Editing a minibinder against a Colwelliaceae response regulatory domain

An isoleucine near the start of a helix marks this site on a response regulatory domain-containing protein from Colwelliaceae. An 89-residue minibinder was modelled against that helix and a neighbouring loop. All structures and binding changes here were computed, not observed.

Target: MTETANVAQRASNNLILLIDDQPIFLKAIAALLEELGYRVTPTSCPMEAIQFFKEKSYFLVLCDLYMSSLSGYKLLTRFNHDKPEQVCCLMTGAELDEPLLKKTLRLNNVKGYIKKPIKFEELDRLLANIKKQQLSV

Starting binder: MSETEEERREKRRQAKAERDEVLQLFGLALNALKQMKDPEKIRRKAKEVKEESLEELRAISRRAEENEDEIEDDEELIEEQYEEFLDEL

Predicted starting complex, target first:
């Protein structure tokens, strides 16, 4: 698989890997993302997320910061090592000055974040910005 | 080796806290869904979220070995909030 083929695949797909250990929240956010025209692979399990991540490239990985078994920081650190070109964003209720949030935002593969509770307009804007970035040279 | 009575009481206390969190998450999920444009799609997704929330309550109670009466009030709150949500669409 060439790097050019991988970039073209990400730019042309609408797949989102959605990771949050709260199943109720997953269903609601997946519905919002589908409303915006994306196809969602939801998971409440970080280990399952790692497996899904190995199998496909995504337009975006959207990941919760605080999860009980493995934090979003540790999960996205692993993703950064395994596929540094995969664009990721955080979902979080954390305040911006929280150390774990700041540390995670410094990861090269983390291109943005959205604060819970999720506002549809903010989600739409985040996704549009990511799409614009991937189409830029 | 059997569970002590103190250990059983702690399990129930933890289960109550988890059920309270489910109630909060349900409210947040409905608020997210109401931001969609199509009322019929909102109704479908809200029902799915309600069913997931009720199953989470029951799963928590089963792990804590609670009587079904323990979650009746919580289940009723979910149903009332859901019906109120539908009325507002």
């Amino acid at each position: 698989m060439t790097e050019t083929a991988n970039v073209a695949q990400r730019a042309s797909n609408n797949l989102i890997l959605l990771i949050d250990d709260q199943p109720i929240f997953l269903k609601a956010i997946a519905a919002l993302l589908e409303e915006l025209g994306y196809r969602v692979t939801p998971t409440s399990c970080p280990m399952e997320a790692i497996q899904f991540f190995k199998e496909k490239s995504y337009f975006l990985v959207l990941c919760d910061l605080y999860m009980s078994s493995l934090s979003g920081y540790k999960l996205l650190t692993r993703f950064n090592h395994d596929k540094p070109e995969q664009v990721c964003c955080l979902m979080t209720g954390a305040e911006l000055d929280e150390p774990l949030l700041k540390k995670t935002l410094r990861l090269n593969n983390v291109k943005g974040y959205i604060k819970k509770p999720i506002k549809f307009e903010e989600l739409d804007r985040l996704l549009a910005n990511i799409k614009k970035q991937q189409l830029s040279v | 080796m059997s569970e002590t009575e103190e250990e059983r009481r702690e399990k129930r206390r933890q289960a109550k806290a988890e059920r309270d969190e489910v109630l909060q998450l349900f409210g947040l999920a409905l608020n997210a869904l109401k931001q969609m444009k199509d009322p019929e799609k909102i109704r479908r997704k809200a029902k799915e979220v309600k069913e997931e929330s009720l199953e989470e309550l029951r799963a928590i109670s089963r792990r804590a070995e609670e009587n079904e009466d323990e979650i009746e009030d919580d289940e009723e709150l979910i149903e009332e909030q859901y019906e109120e949500f539908l009325d507002e669409l």

Every edit was in the binder. Each variant was built on and compared with the reference, the best design up to that point, beginning with the starting binder.

1. With A29L+Q35H, predicted affinity fell sharply, and no reliable pose emerged. In the binder's first helix, A29 had grazed target I24 and A28, while Q35 had hydrogen-bonded to the backbone of target I118 and F120. Leucine may have crowded the interface, or histidine may have missed those bonds.

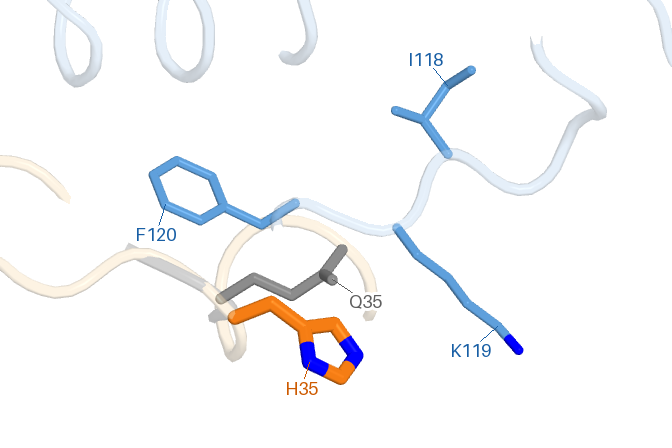
Q35H overlaid on the earlier pose near target I118, K119 and F120, with the old side chain gray, the new one orange and target residues blue. These views use one predicted model apiece and draw its polar contacts as dashes; the text follows the consensus of the predictions, so the two can differ.

2. E52F+E56M made the binder a much looser predicted partner, with no dependable pose. Both glutamates, in the second helix, had rested on target I24, and E52 also on P23 and K27. Hydrophobic replacements might seem suited to an isoleucine, but this pair evidently fitted poorly.

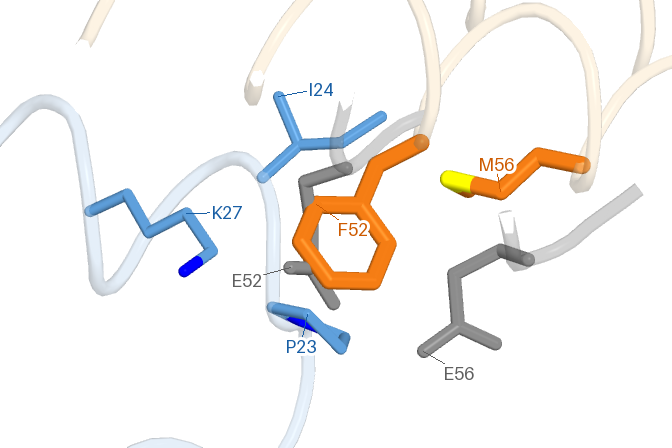
E52F+E56M beside target P23, I24 and K27.

3. Modelled binding after K45E+E52R was weaker. Binder position 45, in the second helix, traded a salt bridge with target E34 for one with K27, which binder E48 also engaged. R52 lost its packing on that lysine, perhaps through charge repulsion, and binder L25 came off target I24. The new salt bridges apparently did not compensate.

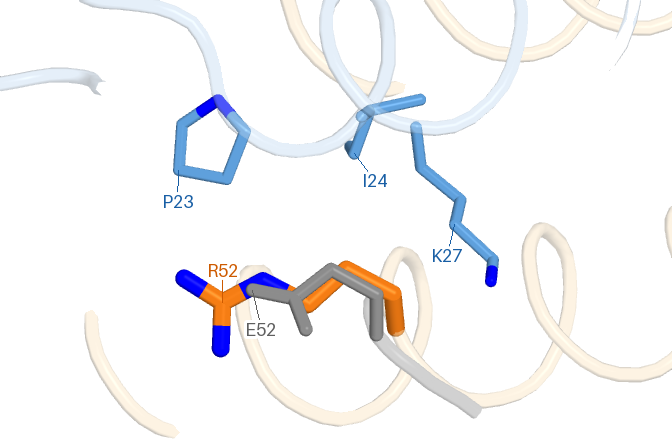
E52R beside target P23, I24 and K27.

4. Q35F+S53W brought a steep decline in predicted binding and left the pose uncertain. Phenylalanine could not supply the side-chain hydrogen bonds of binder Q35, and tryptophan put a large ring where the small S53 had touched target I24. Either could have been responsible.

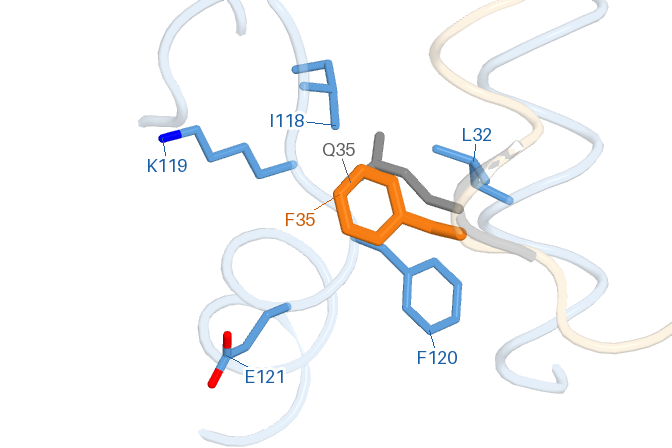
Q35F overlaid on the earlier pose near target I118, K119 and F120.

5. With E52N+E56R, computed affinity dropped greatly, and the binder could not be placed reliably. Asparagine shortened a side chain that had reached target P23, I24 and K27. Arginine reversed the charge of binder position 56, beside I24, possibly an unwelcome change near a target lysine.

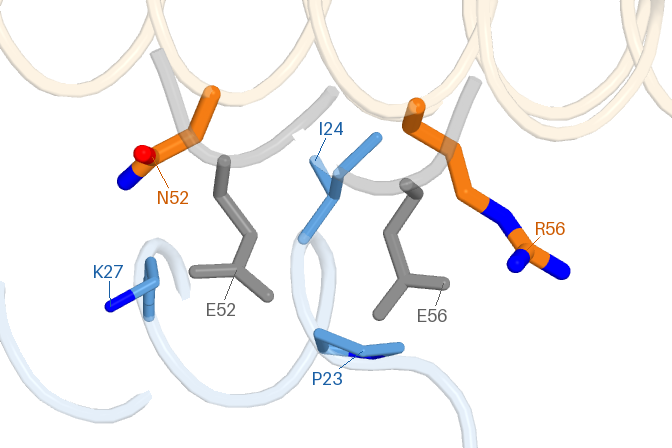
E52N+E56R beside target P23, I24 and K27.

6. D38Y+K41R yielded a looser predicted partner. Binder position 38, in a loop, still only brushed target E35, and R41 kept the salt bridge to it. The losses lay elsewhere: binder L25 left target I24, and binder Q35 lost its bond to I118 and its packing on K119. A shift in the binder's seating may have been the cause.

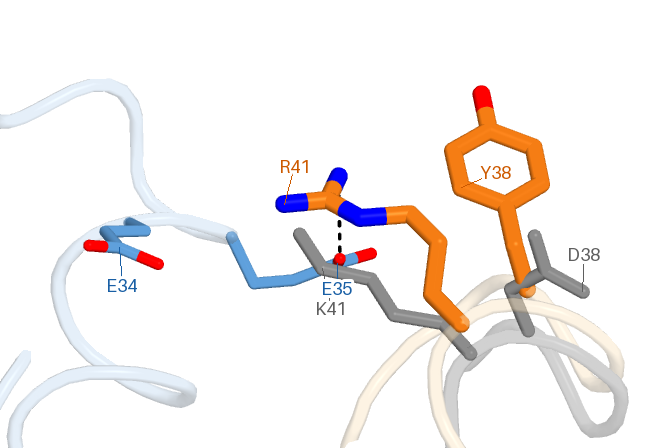
D38Y+K41R beside target E34 and E35.

7. After K45H+E52Q, predicted binding was stronger, and this variant became the reference. Binder H45 stayed on target A31 but gave up the salt bridge to E34. Q52 retained glutamate's length and its packing on target P23, I24 and K27, without the charge. The contacts did not explain the gain, though they suggested that the salt bridge was dispensable.

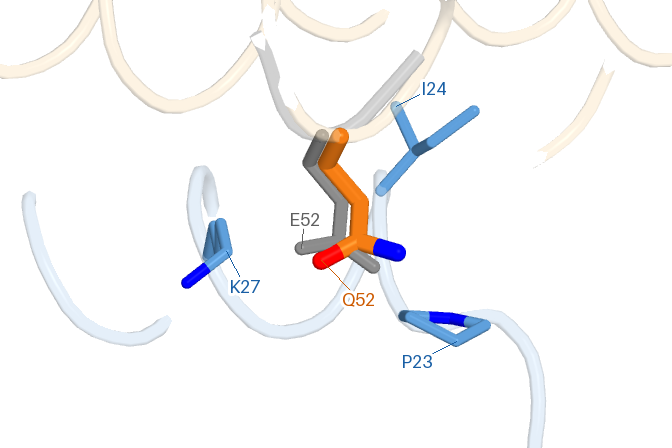
E52Q beside target P23, I24 and K27.

8. Introducing A29R+A32S caused a large decline in modelled binding, with no trustworthy pose. Both binder alanines had lightly touched nonpolar target residues, A29 at I24 and A28, and A32 at A28 and L32. Burying a charge or a hydroxyl there was probably costly.

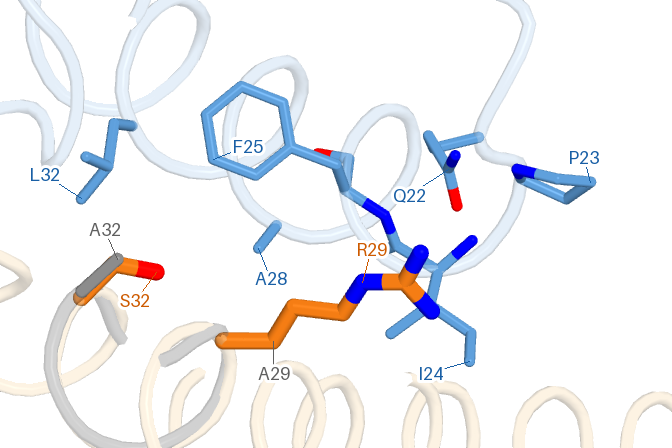
A29R+A32S overlaid on the earlier pose near target I24, F25, A28 and L32.

9. With V22T+A32L, predicted affinity rose, and both edits were carried forward. Binder T22 skimmed target I24, just as valine had. The new leucine in the first helix, however, packed against target F25, A28, I29, L32 and I118. Filling this hydrophobic pocket was the likeliest source of the gain, although the edit was not tested alone.

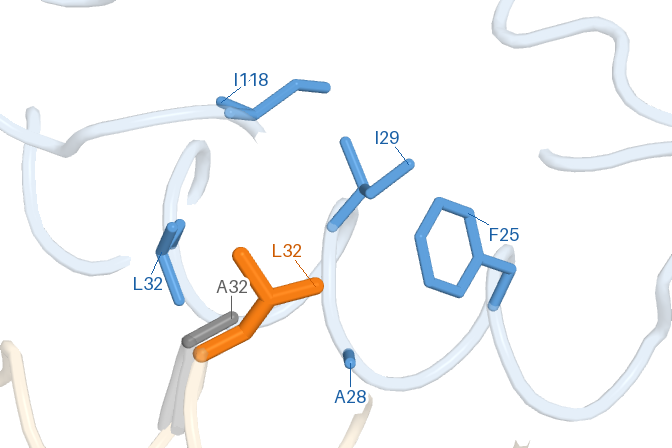
A32L among target F25, A28, I29, L32 and I118.

10. H45L+S53M produced a far looser partner in the model. Binder L45 all but lost touch with target A31, while M53 stayed on I24. Target K27 exchanged its contact with binder Q52 for contacts with E48, including a salt bridge, and V49. The second helix may have settled less favourably.

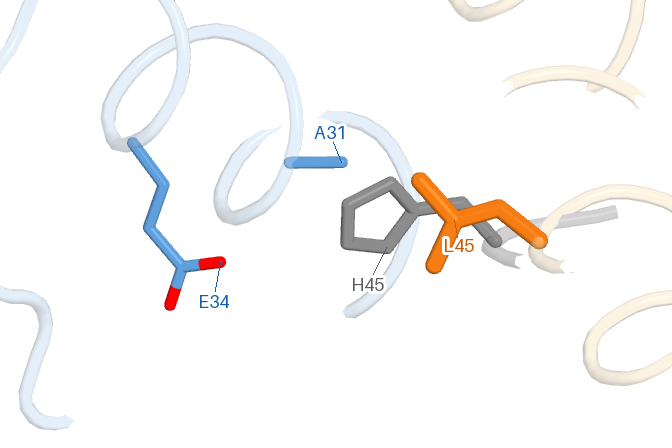
H45L beside target A31 and E34.

11. Predicted binding after T22M+A29I was much weaker. Both side chains gained packing, M22 on target I24 and I29 on target I24, F25 and A28. Yet binder L32 lost target F25 and A28, and binder S53 lost I24. The added bulk seemed to prop the surfaces apart, gaining local contacts at the pocket's expense.

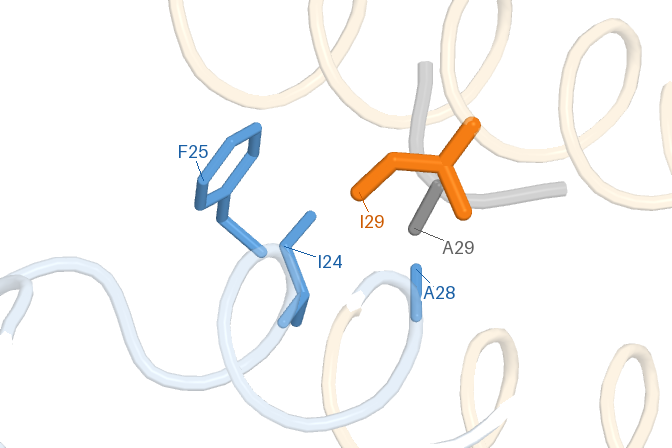
A29I beside target I24, F25 and A28.

12. From E21R+L32R came a severe decline in computed binding and no credible pose. Binder E21 had only grazed target Q22 in the reference, whereas binder L32 had filled the hydrophobic pocket. A charge in that pocket was the more plausible problem.

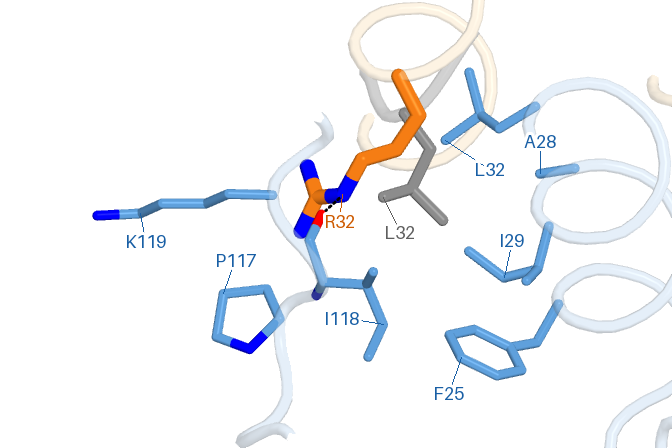
L32R among target F25, A28, I29, L32 and I118.

13. With L32Y+K41Y, predicted affinity decreased. Binder Y32 remained in the pocket, reached target P117 and hydrogen-bonded to the I118 backbone, but lost target L32. Y41 replaced the salt bridge to target E35 with packing alone. The new hydrogen bond apparently did not offset these changes.

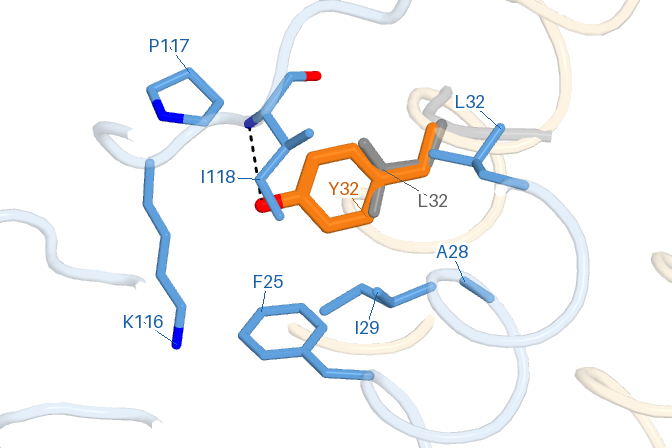
L32Y among target F25, A28, I29, L32, P117 and I118.

14. M36L+L77K made the binder a tighter predicted partner, and the variant became the reference. In the binder's loop, L36 covered target A31, L32 and E35, as methionine had. Position 77, in the third helix, had no consistent target contact before or after. Leucine's lower flexibility or lysine's preference for solvent may have helped, but the contacts gave no answer.

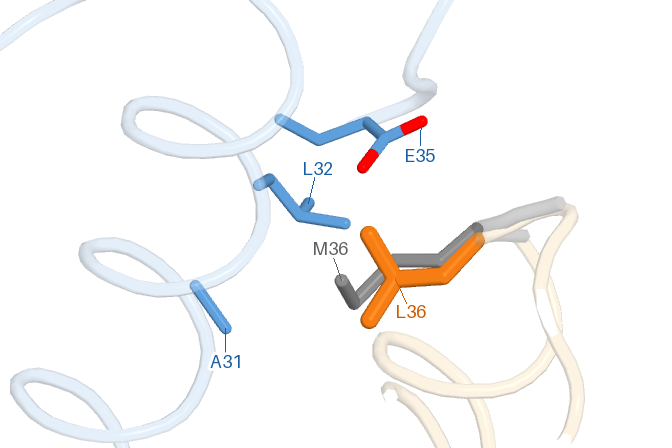
M36L beside target A31, L32 and E35.

15. Modelled binding after L36Y+E48Y was far weaker, and the pose was unresolved. One ring replaced the binder leucine lying on target A31, L32 and E35, and the other a glutamate at the fringe of target K27. There may have been too little room for them.

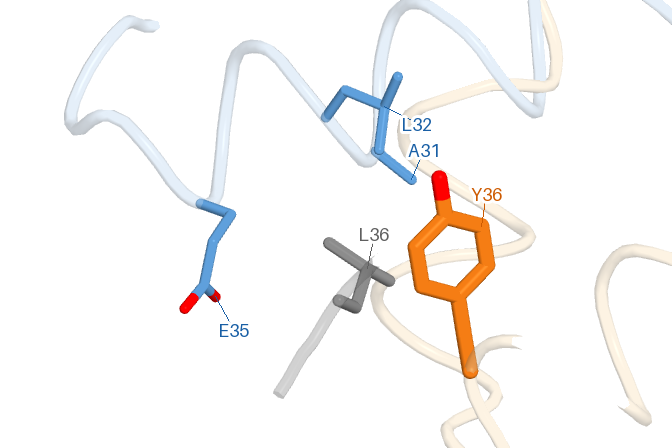
L36Y overlaid on the earlier pose near target A31, L32 and E35.

16. Introducing L36R+E56V led to a large predicted decline, again without a reliable pose. Arginine might have paired with target E35, but it also brought charge to nonpolar A31 and L32. Valine shortened the binder side chain that had reached target P23 and I24.

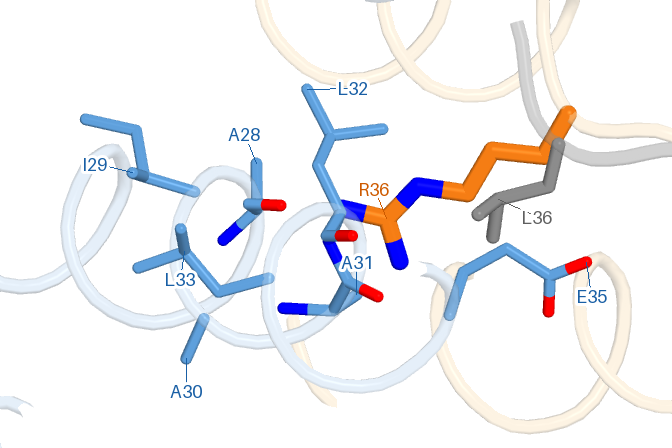
L36R overlaid on the earlier pose near target A31, L32 and E35.

17. With L25I+L33A, computed affinity went down. Binder I25 kept leucine's contacts with target Q22, I24 and F25, but A33 no longer reached target A28. Binder E56 also lost P23 and I24. Trimming the first helix's nonpolar face plausibly loosened the fit.

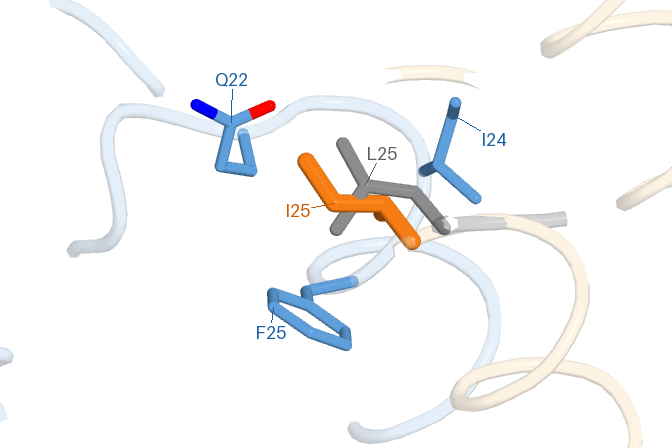
L25I beside target Q22, I24 and F25.

18. A29R+Q35A left a much looser predicted partner with no settled pose. Arginine put a bulky charge beside target I24, F25 and A28. Alanine removed the binder amide that had bonded to the backbone of target I118 and F120. Their effects could not be separated.

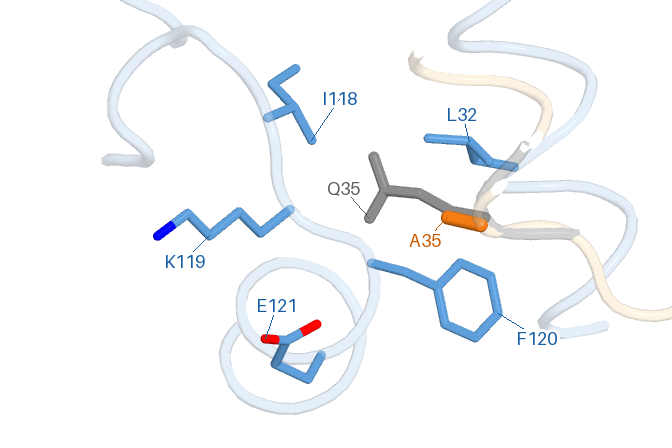
Q35A overlaid on the earlier pose near target I118, K119 and F120.

The best design was variant 14, carrying V22T+A32L+M36L+K45H+E52Q+L77K. Its predicted binding was far better than the starting binder's, and its interface was modelled with confidence.

Final binder: MSETEEERREKRRQAKAERDETLQLFGLALNLLKQLKDPEKIRRHAKEVKEQSLEELRAISRRAEENEDEIEDDEEKIEEQYEEFLDEL

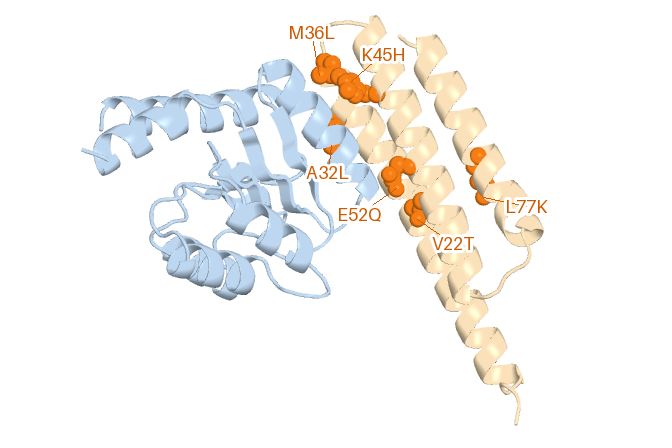
The final complex, with the target pale blue, the binder pale orange and side chains that differ from the start as orange spheres.

The predictions favoured a binder with moderately sized aliphatic side chains on this target's nonpolar face. These were leucines at binder position 32, in the pocket formed by target F25, A28, L32 and I118; at 36, over target A31 and L32; and at 25 and 33, along the target helix. They also favoured polar anchors, with binder Q35 bonded to the backbone of target I118 and F120, and binder K41 paired with target E35. Binder H45 suited target A31, while Q52, S53 and E56 suited the area around target I24.

Because edits came in pairs, these preferences remained inferences. The predictions argued against enlarging binder A29 or S53, replacing Q35 or E56, and putting charged or aromatic side chains at 32 or 36. New contacts were poor bargains when they came with the loss of existing packing.